Nanobody mutations against an Enterococcus faecium DUF4479 domain-containing protein

Target sequence (possibly one domain of the protein): MHKGSIFDKIRQENDRGGTEMIFAYNKEHVGDVLLVIVADDQGAENQVKRVGDVARVSLVEAPETVVAWNIFNASALLGDINGTGQVTLTDEQIEKANTAIK

Starting nanobody: QVQLQESGGGLVQAGGSLRLSCAGSGRTSSIDKMAWFRQAPGKEREFVSSIYLNFGIPVYRDSVKGRFTIARDNAANAVYLQMNSLKPEDTAVYYCAALDFRDDERYWGQGTQVTVSS

At the starting site, the binder's CDR2 lay across a largely hydrophobic target patch that included Phe7, Ala24, Leu35 and Ile37. The more polar target stretch from Asp41 to Asn46 met CDR1, CDR3 and the binder's framework residues Phe37 and Phe47. Numbering is sequential along each chain and follows no antibody scheme. All structures and outcomes here are a prediction model's view of the interface, and none was measured.

The first design, Tyr52→Ile/Ile57→Pro, scored below the starting nanobody, which remained the parent sequence (the best so far). In CDR2, Tyr52 had rested against target Leu35 and Ile37, and Ile57 against target Ile6 and Phe7. The mutant could not be placed reliably. Losing the aromatic ring or constraining the backbone with proline could each have been responsible.

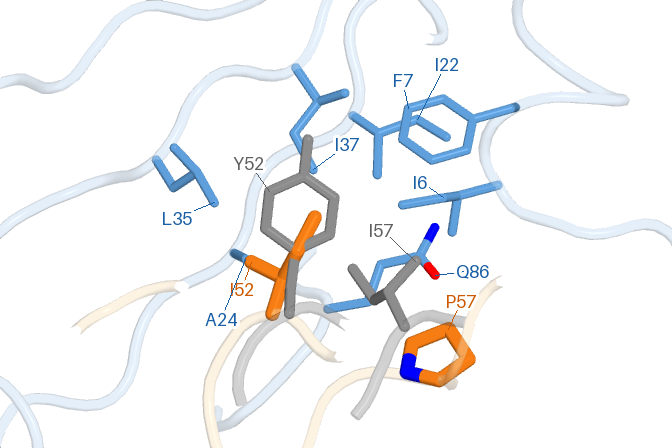
Tyr52→Ile/Ile57→Pro near target Ile6, Phe7, Leu35 and Ile37, with old side chains gray, new ones orange and target residues blue. The close-ups each come from a single predicted structure, whose polar contacts are dashed; some don't hold up in repeat predictions, and the text doesn't count them.

Ile57→Leu was predicted to be damaging. Where isoleucine had met target Ile6 and Phe7, leucine gave no dependable binding mode. The two are similarly hydrophobic, so the position of the branch probably mattered.

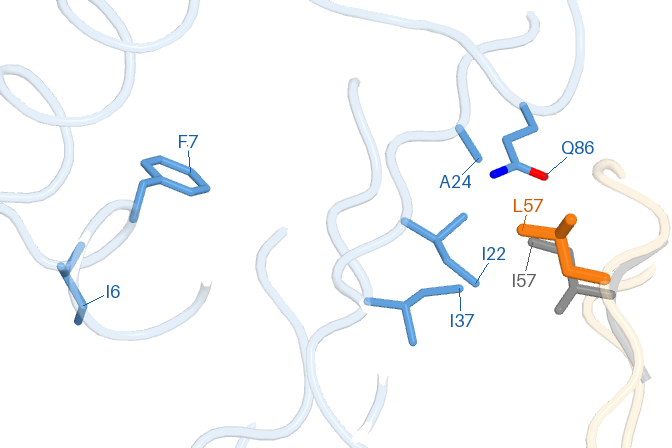
Ile57→Leu near target Ile6, Phe7 and Ile37.

Pro58→Leu, also in CDR2, scored about level with the parent sequence and was not kept. Proline had only grazed target Phe7, so there may have been little to lose, although the mutant's placement was uncertain.

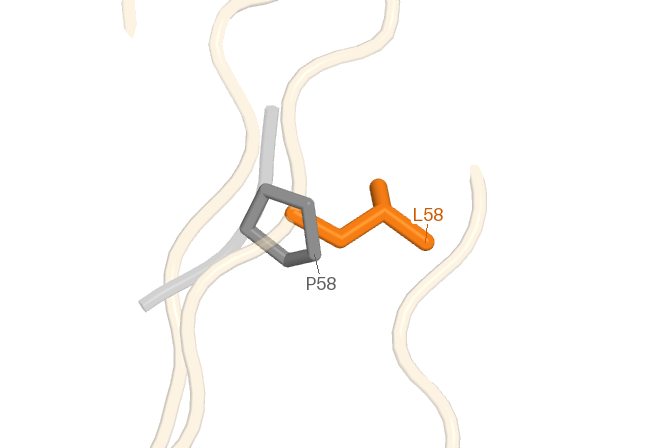
Pro58→Leu, with no target residue near enough to draw.

Leu99→Gln/Phe101→Glu made the nanobody far more likely to bind, by the model, and became the parent sequence. In CDR3, Leu99 had simply leaned on target Asn46, whereas the glutamine amide could hydrogen bond to it. Phe101 had touched target Phe72, while glutamate found no steady partner. Binder framework residue Tyr60 also gained a backbone hydrogen bond to target Gln42. Polar residues seemed to suit this region, but this design alone could not divide the credit.

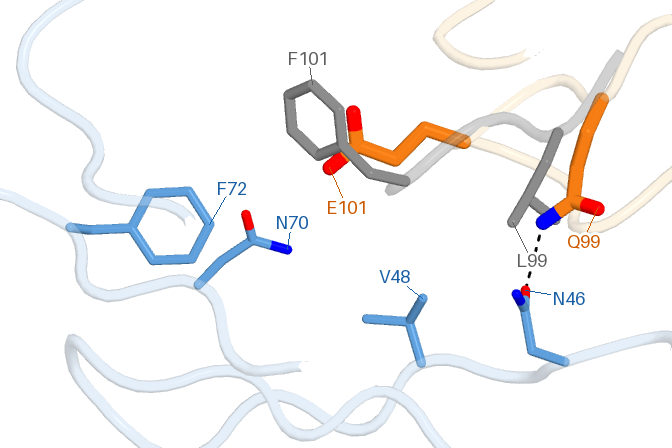
Leu99→Gln/Phe101→Glu near target Asn46, Val48, Asn70 and Phe72.

Asp32→Pro was predicted to be advantageous and was carried forward. Neither residue at this CDR1 position held a steady target contact, so contacts did not explain the gain. Proline may have stiffened the loop beside binder Lys33, which paired with target Asp41.

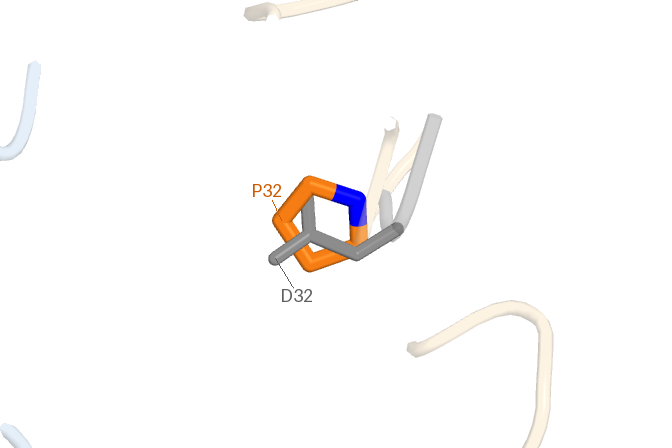
Asp32→Pro, with no target residue within drawing range.

Arg106→Leu scored far below the parent sequence. This CDR3 arginine had hydrogen bonded to the backbone of target Gly43 and lain against Glu45. Leucine offers neither a side-chain donor nor a positive charge beside that acidic residue, which may be why the model could not settle on a complex.

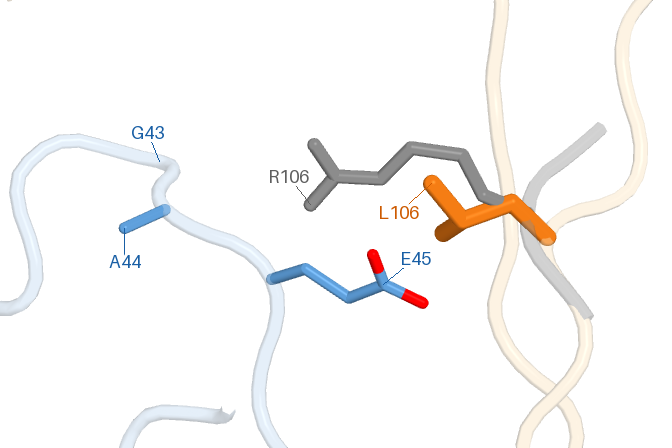
Arg106→Leu near target Gly43, Ala44 and Glu45.

Ile57→Asn was predicted to be severely damaging. In the parent sequence, isoleucine now sat against target Phe7 and Ile37. Asparagine instead contacted target Ser5, Ile6 and Phe7, with a hydrogen bond to the Ile6 backbone. The binder shifted: its Tyr52 left target Ile37, and its Phe55 traded target Tyr25 and Asn26 for Ile37 and Gly85. The new hydrogen bond apparently could not repay the disturbed hydrophobic fit.

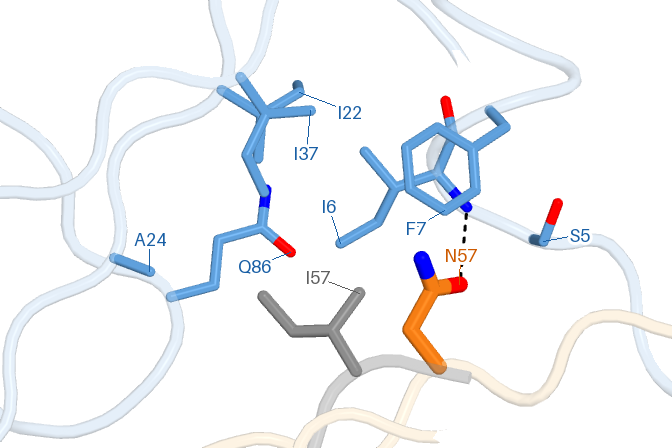
Ile57→Asn near target Ser5, Ile6, Phe7 and Ile37.

The reversion Glu101→Phe made binding far less likely, by the model. Glutamate had only brushed target Val48. Phenylalanine made a backbone hydrogen bond to target Asn70, but the binder moved, and its Tyr60 and Gln99 lost their hydrogen bonds to target Gln42 and the Asn46 backbone. This showed that Glu101 mattered in its own right, perhaps because a bulky ring there drew CDR3 into a poorer arrangement.

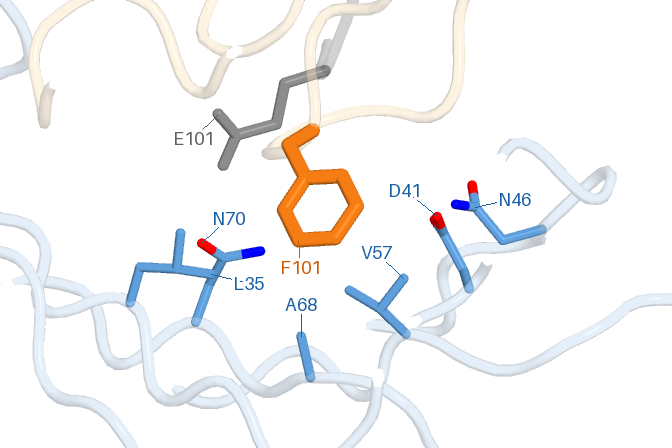
Glu101→Phe near target Asn46, Val57 and Asn70, with the old binder laid onto the new pose.

Phe55→Leu scored far below the parent sequence. This CDR2 ring had nestled among target Ala24, Tyr25, Asn26, Val30 and Leu35, and the mutant had no trustworthy placement. Leucine kept the hydrophobicity but probably lacked the broad, flat surface needed to span the patch.

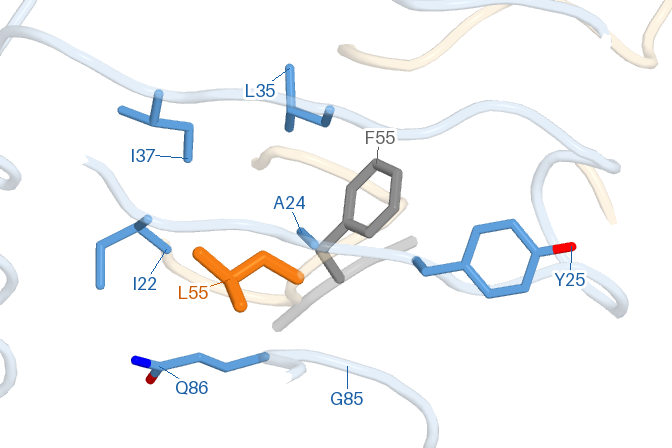
Phe55→Leu near target Ala24, Tyr25 and Leu35.

With Ile57→Thr, the design was far less likely to bind, by the model. The contacts with target Phe7 and Ile37 gave way to an uncertain complex. Threonine is beta-branched like isoleucine, but smaller and polar. Together with leucine and asparagine, it suggested that this position needed both isoleucine's shape and its nonpolar bulk.

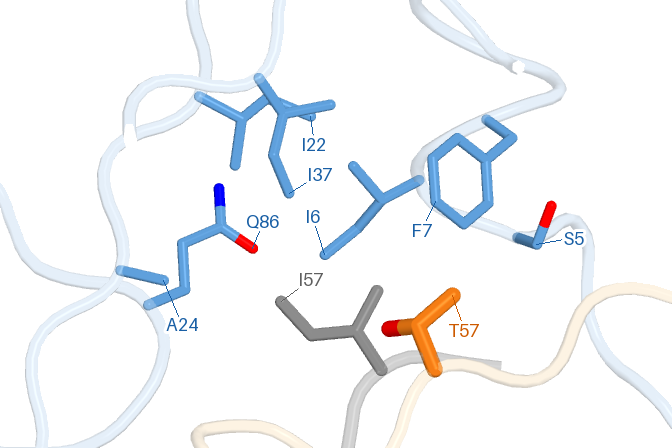
Ile57→Thr near target Phe7, Ile22 and Ile37.

Val59→His scored above the parent sequence and replaced it. In CDR2, valine had touched target Phe7, whereas histidine lay against target Asp40, and binder Ile57 gained a contact with target Gln86. A polar imidazole plausibly suited the acidic neighbor, although no salt bridge or hydrogen bond was seen between them.

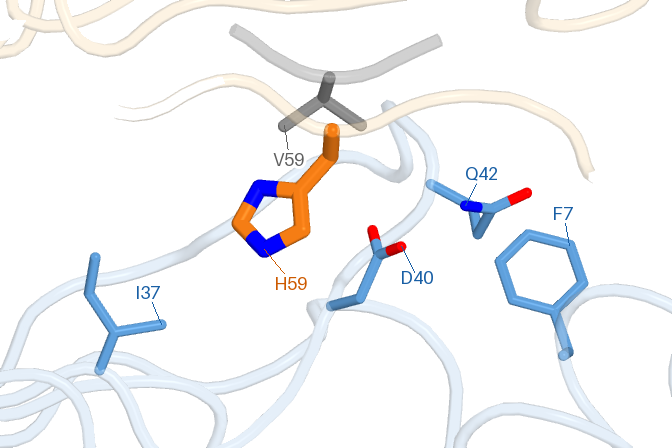
Val59→His near target Phe7, Ile37, Asp40 and Gln42.

Tyr52→Leu was predicted to be strongly damaging. The tyrosine had covered target Leu35 and Ile37, and without it the model found no convincing orientation. As with the earlier isoleucine here, a shorter aliphatic side chain may have been unable to stand in for the ring.

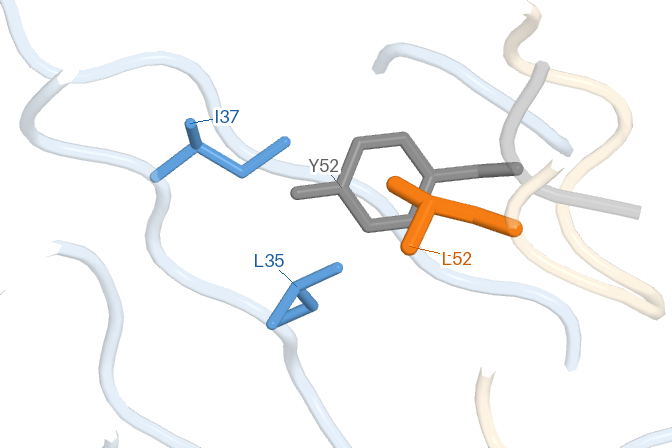
Tyr52→Leu near target Leu35 and Ile37.

Lys33→Met scored far below the parent sequence. The CDR1 lysine had formed a salt bridge with target Asp41, and the mutant could not be positioned with any certainty. Methionine is also long and flexible but is neutral, which pointed to the charge as the important feature.

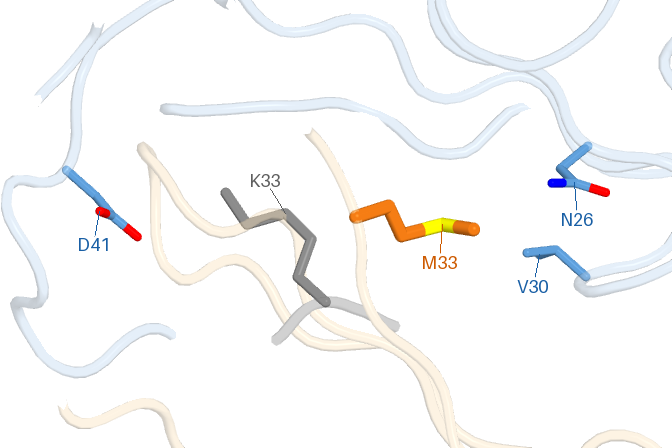
Lys33→Met near target Asn26, Val30 and Asp41.

Lys33→Leu/Gln99→Leu left the nanobody far less likely to bind, by the model. Leucines could reproduce neither the salt bridge to target Asp41 nor the side-chain hydrogen bond to the target Asn46 backbone, and no reliable complex emerged. Since replacing Lys33 alone had already been very costly, the share due to Gln99 was unknown.

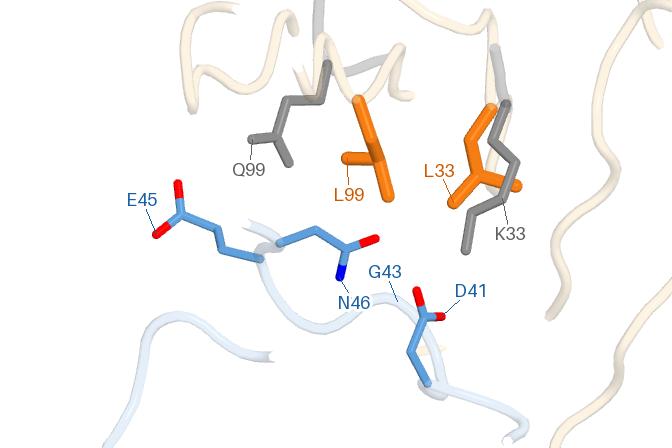
Lys33→Leu/Gln99→Leu near target Asp41 and Asn46, with the variant laid onto the earlier design's pose.

Asn54→Thr was predicted to be highly damaging. This CDR2 asparagine had made a backbone hydrogen bond to target Asn26 and touched Val30. Threonine still touched both, but that bond disappeared and the binder shifted. Its Gln99 exchanged the bond to the target Asn46 backbone for another with the same residue, while its Phe55 and Glu101 reached target Gly85 and Val57, respectively. Asparagine adopts backbone angles that beta-branched residues resist, so the loop may have been distorted.

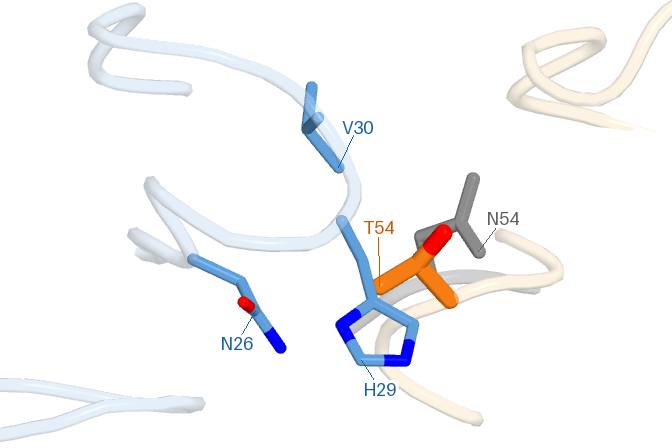
Asn54→Thr near target Asn26, His29 and Val30.

Phe55→Ile/Arg106→Pro scored far below the parent sequence. It removed both the ring lying among target Ala24, Tyr25, Asn26, Val30 and Leu35 and the donor to the target Gly43 backbone, leaving the binding mode unresolved. Both positions had been sensitive individually, so either mutation could have accounted for the drop.

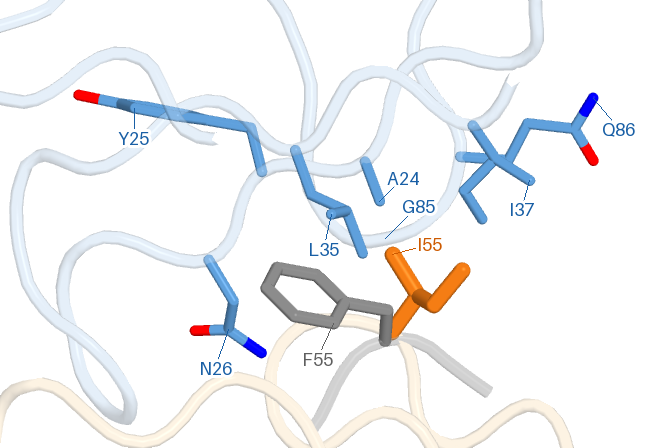
Phe55→Ile near target Ala24, Tyr25, Asn26 and Leu35.

The best design overall carried Asp32→Pro/Val59→His/Leu99→Gln/Phe101→Glu. It scored far above the starting nanobody, and its interface was predicted with confidence.

Final nanobody: QVQLQESGGGLVQAGGSLRLSCAGSGRTSSIPKMAWFRQAPGKEREFVSSIYLNFGIPHYRDSVKGRFTIARDNAANAVYLQMNSLKPEDTAVYYCAAQDERDDERYWGQGTQVTVSS

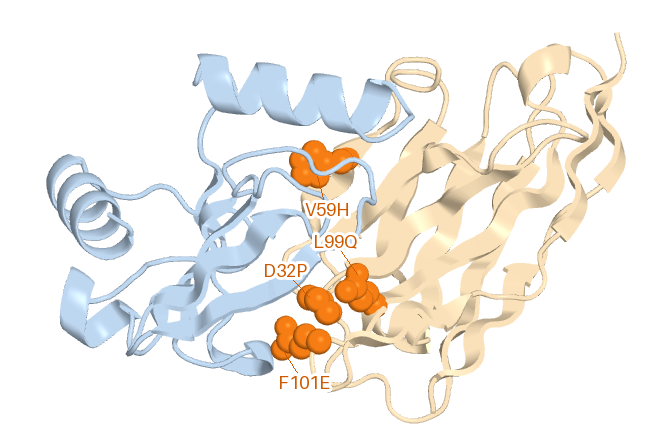
The whole final complex, with the target pale blue, the binder pale orange and side chains that differ from the start as orange spheres.

Against this target, the predictions favored a closely fitted CDR2: aromatic Tyr52 over target Leu35 and Ile37, aromatic Phe55 on the patch around target Ala24 and Tyr25, and Ile57 against target Ile22, Ile37 and Gln86, with Asn54 keeping its backbone hydrogen bond to target Asn26. Along the polar stretch, they favored positive Lys33 opposite target Asp41, His59 beside target Asp40, and hydrogen bond donors at binder positions 106 and 99 for the backbones of target Gly43 and Asn46, though Gln99 was never tested alone. The binder's framework residues Phe37, Phe47 and Tyr60 met the target's Gln42 and Gly43 segment but were never varied. Binder Pro32 and Glu101 were preferred even without steady contacts. The predictions argued against swapping the CDR2 aromatics for aliphatic residues, reshaping positions 54 or 57, neutralizing Lys33 or Arg106, and putting phenylalanine at 101.